Reading a minibinder interface on a TIGR02265 family protein

The target is a TIGR02265 family protein from the Archangiaceae. Its site is mostly helical, with a nonpolar stretch rich in methionine, isoleucine and leucine alongside arginines, a lysine and other polar residues.

The target sequence is: MSDTPLIFNHTIQGFFARAFPAGVPEALKQQLRASGVDLDKPFLPAYPVETWSRCIELSAPFVFPDENPQDAWHKLGERMIDGYQETMIGRAMFATLRLLGPRRMLQRSRKNFRSGNNYTDVVLSDVSPTEMDLWFNETQEVLRHFVAGIVLAGMRVGGAEQPHVDVLRTDARGITYRASWAQKS

The starting design, a 64-residue minibinder, is: MDFLEKLLKNASDKDDKLAVSFLEPLMKGMSEKEKEVISKFLYAIFTDDEDSDDYFFEFFRFIA

Structure prediction before any mutation:
Amino acid sequence: MSDTPLIFNHTIQGFFARAFPAGVPEALKQQLRASGVDLDKPFLPAYPVETWSRCIELSAPFVFPDENPQDAWHKLGERMIDGYQETMIGRAMFATLRLLGPRRMLQRSRKNFRSGNNYTDVVLSDVSPTEMDLWFNETQEVLRHFVAGIVLAGMRVGGAEQPHVDVLRTDARGITYRASWAQKS
Amino acid sequence: MDFLEKLLKNASDKDDKLAVSFLEPLMKGMSEKEKEVISKFLYAIFTDDEDSDDYFFEFFRFIA
Repeated sequence: MSDTPLIFNHTIQGFFARAFPAGVPEALKQQLRASGVDLDKPFLPAYPVETWSRCIELSAPFVFPDENPQDAWHKLGERMIDGYQETMIGRAMFATLRLLGPRRMLQRSRKNFRSGNNYTDVVLSDVSPTEMDLWFNETQEVLRHFVAGIVLAGMRVGGAEQPHVDVLRTDARGITYRASWAQKS
Repeated sequence: MDFLEKLLKNASDKDDKLAVSFLEPLMKGMSEKEKEVISKFLYAIFTDDEDSDDYFFEFFRFIA
């Protein structure tokens, strides 16, 4: 009765547009084709989560060649969000979203992620006025780092000062992050 | 622009109302479809409307 985990095509399209604003190198396109993703053709409606994980893994050394893989995956997650600052619509949206606040942004995590995939669940726990724990049903190592980056950047978009995302624990079914930020002065 | 007006009416904070009021001039250069998608998303994300999943999906598909 469980659904096959799928990533919707617009999520993948948005990722490559944000990670490679000057265009995706041909060498990377060739590696992606070998993994079942052809950037030069219309996308399928959705792709298996393992294919998505591979897209990120292959992209990382092209975007951040001097970073260790885990840090590069995290930074790609940040880039997926932060890249919209280079668009007029994104700048307008980010100006408004700063008033949402990091707490409300984190509370919207399930809806935000489910807009791009069919499988994400999030369980939140309030820890303090400036801290929340988030459990995600994410099992792919690459995506665990990538998601941490998205959460970090989302908090920043939502107006957080000095946002942090730490891993508290992992298990076979998911990962728990602690999200924290500074109190406004 | 129905959703921006709803957001202003439902804003619980002066800063939320101010942010929405600054957004309206920026949206004047957008097409009617762009305004609709963005307004629905902003309404949904600020109010956490239970029936808003389609607004999130349409927004992220639109900005891809």

The binder's second and third helices lie against the target's Ala92, Met93, Thr96, Leu97, Leu99 and Leu100. The loop after the third helix meets the target's Arg108 and Lys111, and the fourth helix reaches its Phe8, His10, Tyr84, Asn112 and Ser115.

All structures here are predicted, and every outcome comes from comparing modelled interfaces, with nothing measured. Each trial makes one or more swaps in the incumbent, the best binder so far, and is judged against it.

Trial 1 makes the swap F60I, which is predicted to destabilize the complex severely. The binder's Phe60, in the fourth helix, rests against the target's Asn112 and Ser115. With isoleucine, the binder cannot be placed reliably. A shorter, branched side chain may be a poor substitute for the broad ring, though there are no new contacts to check this against.

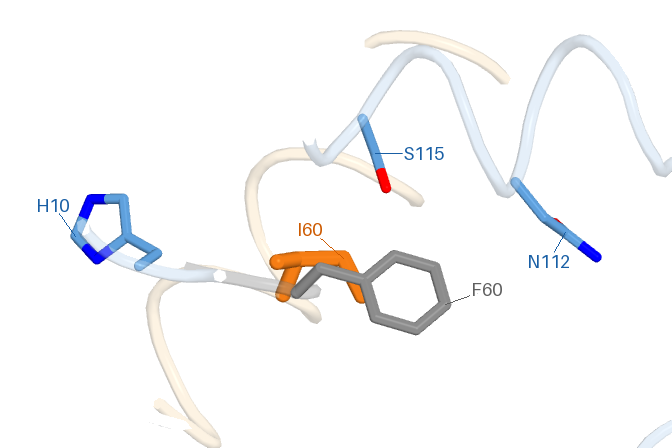
F60I beside the target's His10, Asn112 and Ser115, with the old side chain gray, the new one orange and target residues blue. Only one of the repeated predictions is pictured each time, with dashes for its possible hydrogen bonds; the text counts only contacts that most of the models share.

Trial 2, F59M, ranks far lower. The neighboring Phe59 of the binder leans on the target's Met93, and the methionine variant has no dependable pose. Both side chains are nonpolar, so the ring's shape and rigidity probably matter, either at the interface or within the binder's fold.

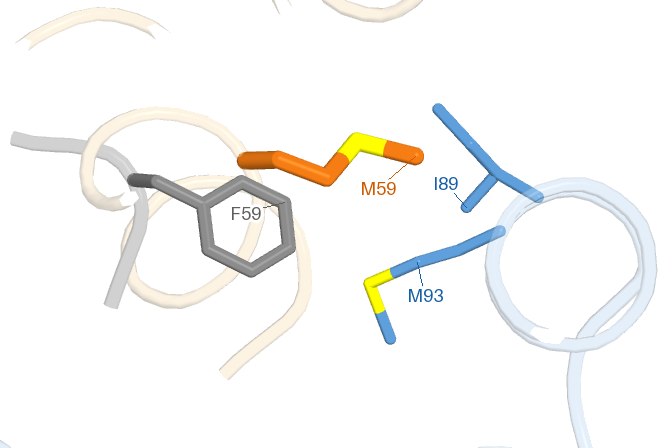
F59M near the target's Ile89 and Met93.

Trial 3 combines F46Y and F57D, and the ranking is essentially unchanged. The binder's Phe46, in the third helix, covers the target's Thr96, Leu99 and Leu100. Tyrosine keeps the Leu100 contact and hydrogen-bonds to the backbone of Thr96 and Leu100. In the fourth helix, Phe57 lies against the target's Phe8 and His10, whereas aspartate only grazes Arg114 and Ser115. Both swaps may be harmless, or they may cancel. Neither is kept.

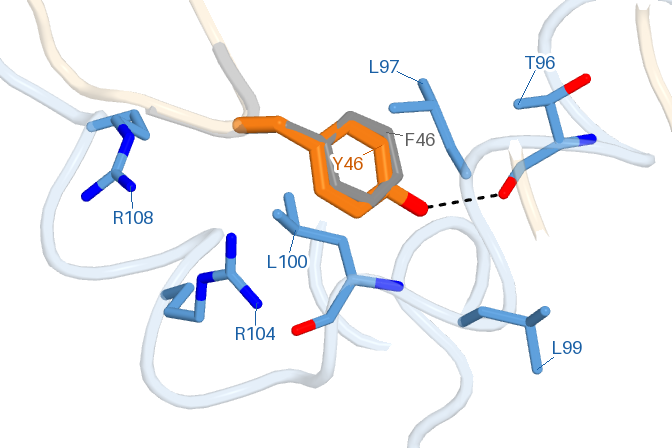
F46Y among the target's Thr96, Leu99, Leu100, Arg104 and Arg108.

In trial 4, D48Q is predicted to impair binding. The binder's loop residue Asp48 forms salt bridges with the target's Arg108 and Lys111. Glutamine still touches Arg108 but, being neutral, loses the bridges. This basic patch appears to favor a negative charge.

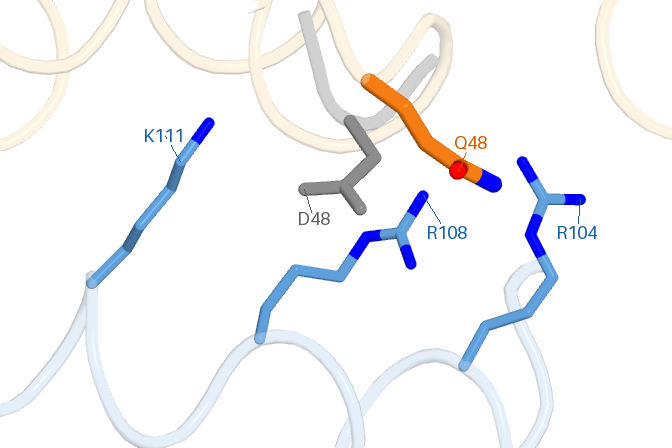
D48Q facing the target's Arg104, Arg108 and Lys111.

Trial 5 pairs A19S with S52E and underperforms badly in silico. The binder's Ala19, in the second helix, nestles against the target's Thr96 and Leu99, while Ser52, in the fourth, hydrogen-bonds to the target's Lys111. The variant finds no reliable placement. Serine may be too polar for the first spot or glutamate too long for the second, but their effects cannot be separated.

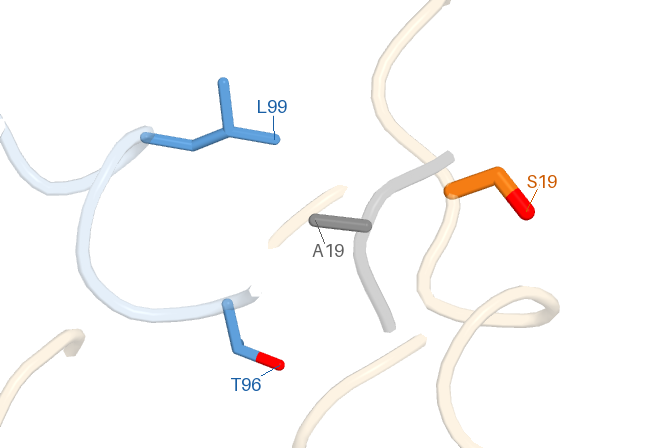
A19S near the target's Thr96 and Leu99, with the variant laid onto the earlier design's pose.

For trial 6, F46L with F56N, the predicted effect is negative. Leucine at binder position 46 makes no lasting contact where the ring covered the target's Thr96, Leu99 and Leu100. The binder's Phe56, which lay against the target's Lys111 and Asn112, becomes an asparagine that hydrogen-bonds to Arg108 and Asn112. The binder's Asp16 also loses its salt bridge to the target's Arg104. The new hydrogen bonds seem not to repay these losses, though neither swap can be blamed alone.

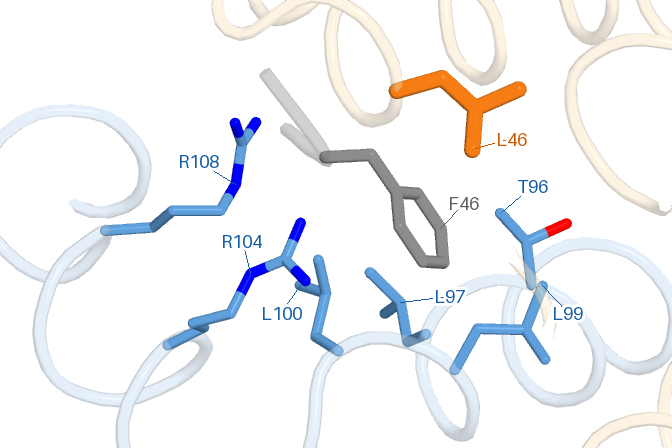
F46L among the target's Thr96, Leu97, Leu99, Leu100 and Arg108.

Trial 7 tries D48V, which ranks far lower. The binder's Asp48 again gives up the charge that pairs with the target's Arg108 and Lys111, and this time no trustworthy pose emerges. Glutamine at least remained polar. Valine puts a branched hydrocarbon beside charged groups and may also strain the loop, which could explain the larger drop.

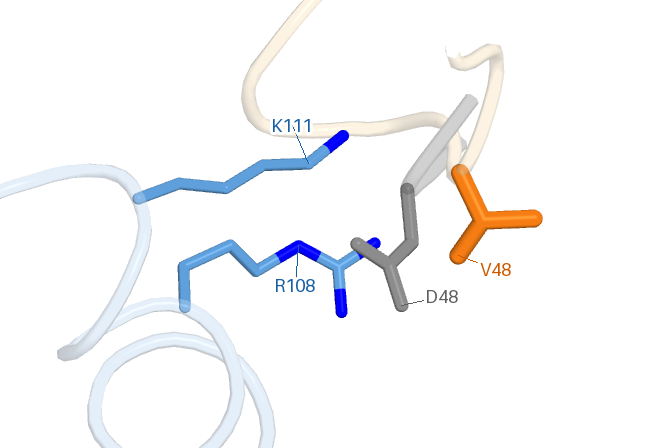
D48V beside the target's Arg108 and Lys111.

The swap in trial 8, E50K, is predicted to destabilize the complex. The binder's Glu50 only brushes the target's Lys111, and lysine makes no consistent contact. Nearby, the binder's Phe46 loses its backbone hydrogen bond to the target's Arg108. Reversing a charge near a basic patch plausibly costs something even without close contact.

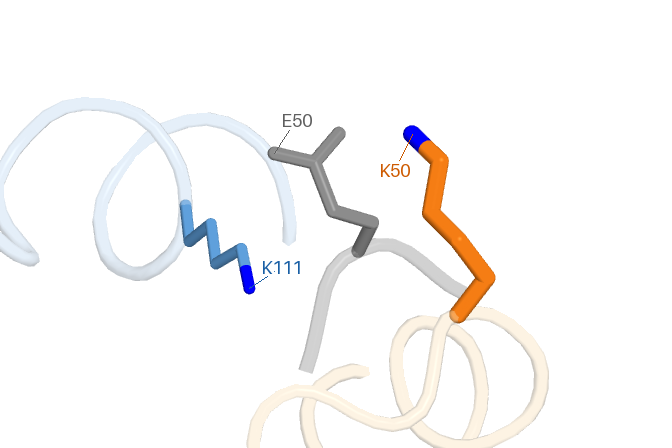
E50K near the target's Lys111.

Trial 9, F57I, leaves the ranking about level. Isoleucine at binder position 57 trades the ring's contacts with the target's Phe8 and His10 for one with Ser115. Consistent with trial 3, this position seems not to need an aromatic ring. The incumbent stays.

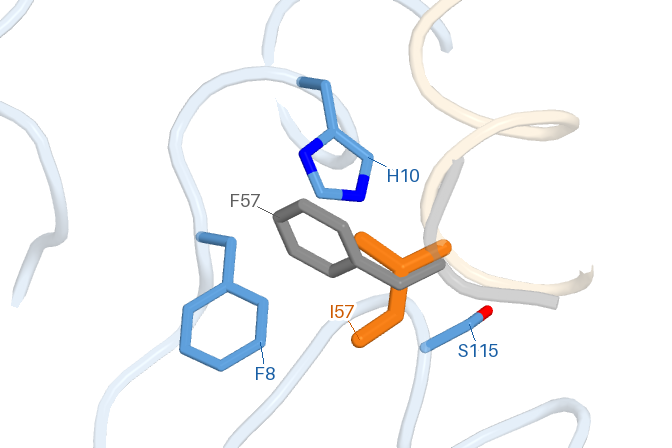
F57I near the target's Phe8, His10 and Ser115.

With E34T in trial 10, the predicted effect is neutral. The binder's Glu34, in the third helix, skims the target's Ile89, and threonine settles against it more fully. The closer contact earns no clear advantage and is not carried forward.

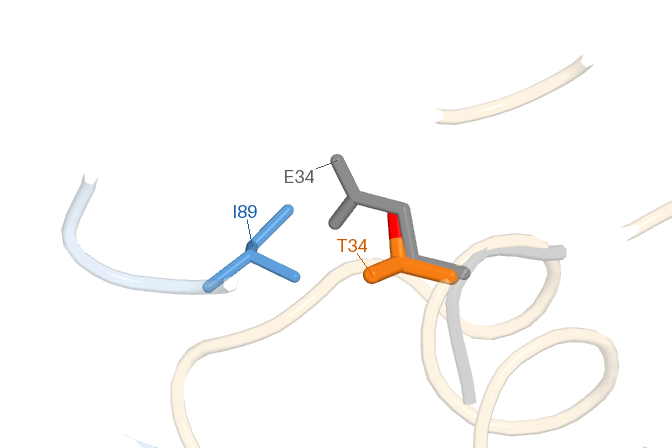
E34T beside the target's Ile89.

Trial 11 joins I45V and T47V and underperforms in silico. The binder's Ile45, in the third helix, touches the target's Leu97, Leu100 and Arg108. The shorter valine keeps the leucines and the backbone hydrogen bond to Arg108, but no longer lies against that residue. At binder position 47, valine loses threonine's faint contact with Arg108, and the binder's Phe46 lets go of the target's Leu99 and Arg108. The helix end seems to sit less snugly, through either swap or both.

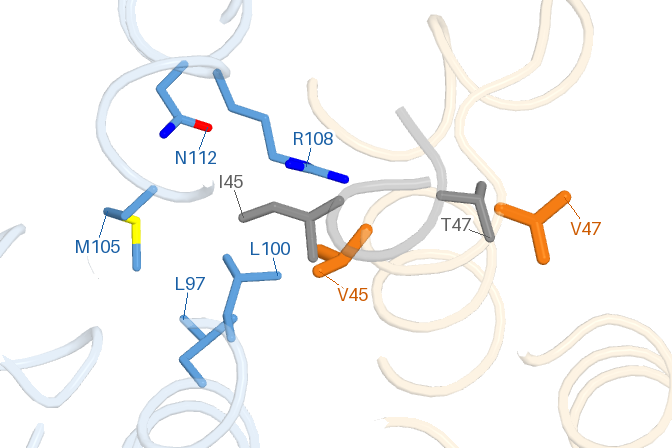
I45V and T47V near the target's Leu97, Leu100, Met105, Arg108 and Asn112.

Trial 12 introduces I63M, which is predicted to stabilize the complex. Near the end of the fourth helix, the binder's Ile63 touches the target's Tyr84 and makes a backbone hydrogen bond to it. Methionine spans both Tyr84 and Ile89, and the backbone bond moves to the target's Arg18. Elsewhere, the binder's Leu18 gains the target's Leu99 and its Ile45 gains the target's Met105. A longer, flexible side chain probably fits this nonpolar surface better. This variant becomes the incumbent.

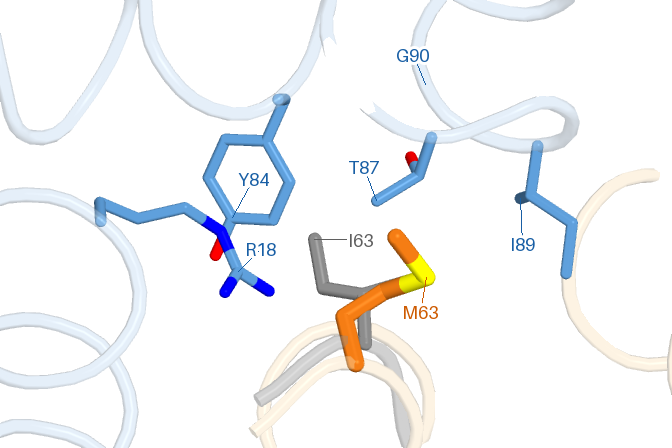
I63M among the target's Arg18, Tyr84, Thr87 and Ile89.

In trial 13, F57Q outperforms the incumbent in silico. Glutamine at binder position 57 gives up the ring's contact with the target's Phe8, keeps His10 and Ser115, and hydrogen-bonds to the Ser115 backbone. The binder's Arg61 also gains hydrogen bonds to the target's Asn9 and His10. A side chain that can reach the backbone and donate a hydrogen bond may be what helps, since the earlier aspartate and isoleucine offer no such donor. The swap is kept alongside I63M.

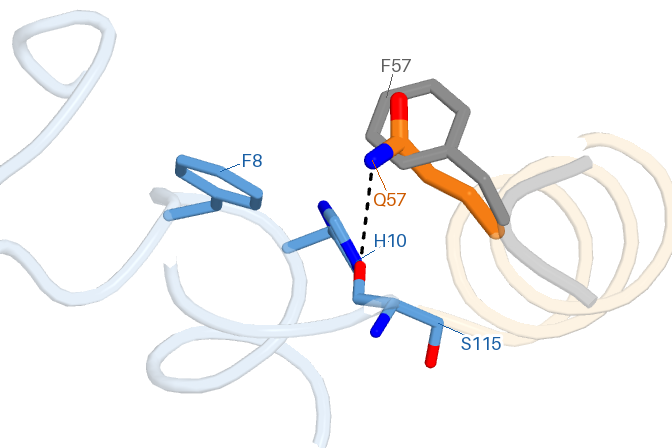
F57Q near the target's Phe8, His10 and Ser115.

Trial 14, M30F, ranks about the same. The binder's loop residue Met30 touches the target's Ile89, and phenylalanine spreads onto Met88 and Ala92 as well, while the binder's Phe46 loses the target's Leu97. The ring fits without evident benefit, so methionine stays.

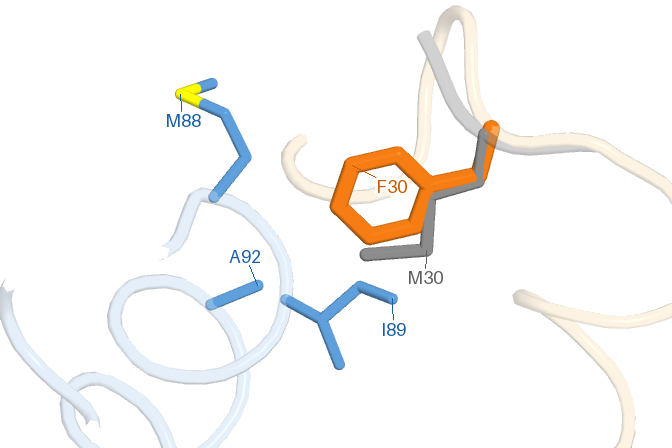
M30F against the target's Met88, Ile89 and Ala92.

R61V, in trial 15, has no clear predicted effect. Valine in the binder's fourth helix still touches the target's His10 but cannot make arginine's hydrogen bonds to Asn9 and His10. The binder's Gln57 also loses its bond to the target's Ser115 backbone, while Phe59 gains the target's Tyr84. That gain may compensate, or the bonds may be worth little, which tempers the explanation for trial 13. Arg61 is retained.

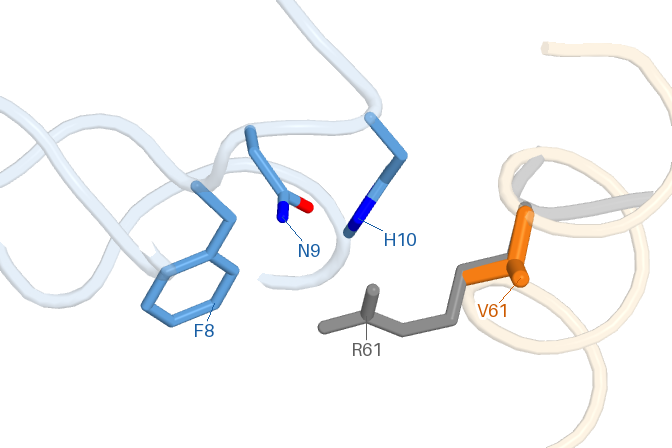
R61V near the target's Phe8, Asn9 and His10.

Trial 16 makes I45F and performs on a par with the incumbent in silico. Phenylalanine keeps the contacts of the binder's Ile45 with the target's Leu97, Leu100, Met105 and Arg108, and adds Asn112. However, the adjacent binder residue Phe46 loses Leu97, Leu99 and its backbone bond to Arg108. The larger side chain seems to gain at its neighbor's expense, and isoleucine stays.

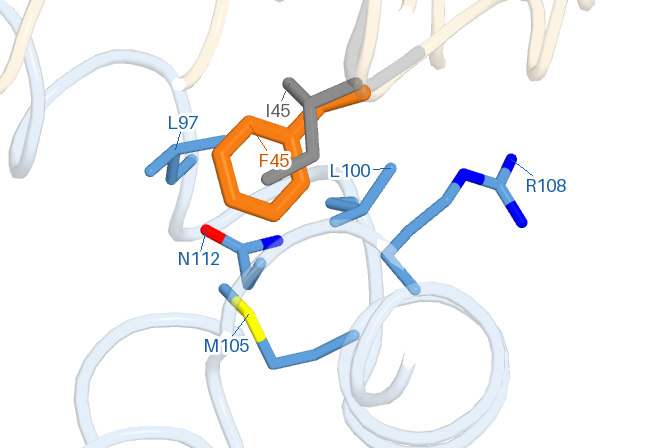
I45F among the target's Leu97, Leu100, Met105, Arg108 and Asn112.

Trial 17 combines L26H and Q57R, which together are predicted to improve binding. In the binder's second helix, histidine touches the target's Ala92 just as Leu26 did. Arginine at binder position 57 keeps glutamine's contacts and extends its hydrogen bonding to the backbone of the target's Arg114 as well as Ser115. That suits a long donor, but neither swap is tested alone, so the credit is shared. Both enter the incumbent.

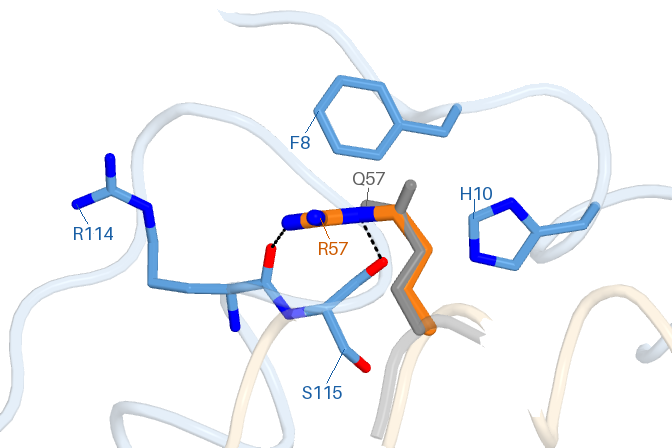
Q57R near the target's Phe8, His10, Arg114 and Ser115.

Trial 18, D15A, ranks lower. The binder's Asp15, in the second helix, scarcely reaches the target's Leu99, and the same is true of alanine. Farther away, the binder's Asp48 loses a backbone hydrogen bond to the target's Lys111 and Ser52 loses contact with it, while Asp53 gains a salt bridge there. The local contacts do not explain the drop, and Asp15 stays.

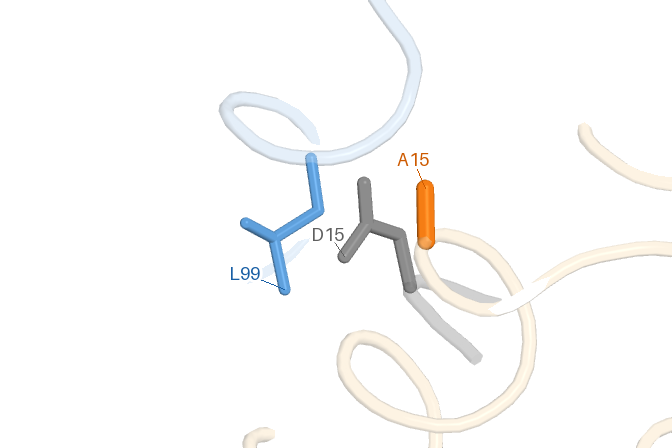
D15A beside the target's Leu99.

The best design overall comes from trial 17. It differs from the start by L26H, F57R and I63M, ranks far higher, and has a confidently predicted interface.

Its sequence is: MDFLEKLLKNASDKDDKLAVSFLEPHMKGMSEKEKEVISKFLYAIFTDDEDSDDYFREFFRFMA

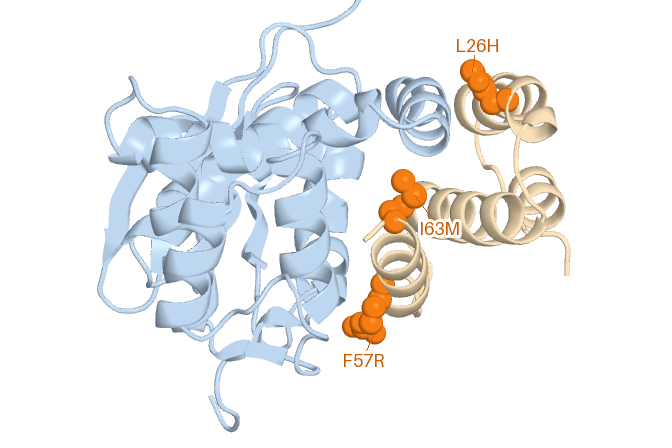
The whole final complex, with the target pale blue, the binder pale orange and the side chains that differ from the start as orange spheres.

The predictions favor a binder that covers this target's nonpolar stretch and complements its basic patch. Binder positions 59 and 60, which finish against the target's Ile89, Met93 and Tyr84, do best as phenylalanine, and position 63 prefers methionine to isoleucine. Around the target's Leu100, binder position 45 accepts isoleucine or phenylalanine and position 46 appears to suit an aromatic ring, though smaller side chains were tried there only in pairs. Opposite the target's Arg108 and Lys111, aspartate is favored at binder position 48, with Glu50 close by. Binder position 57 tolerates several side chains but fares best with a long hydrogen-bond donor directed toward the target's Ser115 backbone.

The predictions argue against replacing the rings at binder positions 59 and 60, removing the acids at 15 and 48, reversing the charge at 50, or making the paired swaps A19S with S52E and F46L with F56N. Added contact at binder positions 30, 34 and 45 brings no clear predicted gain, so each swap is best judged by its effect on the whole interface.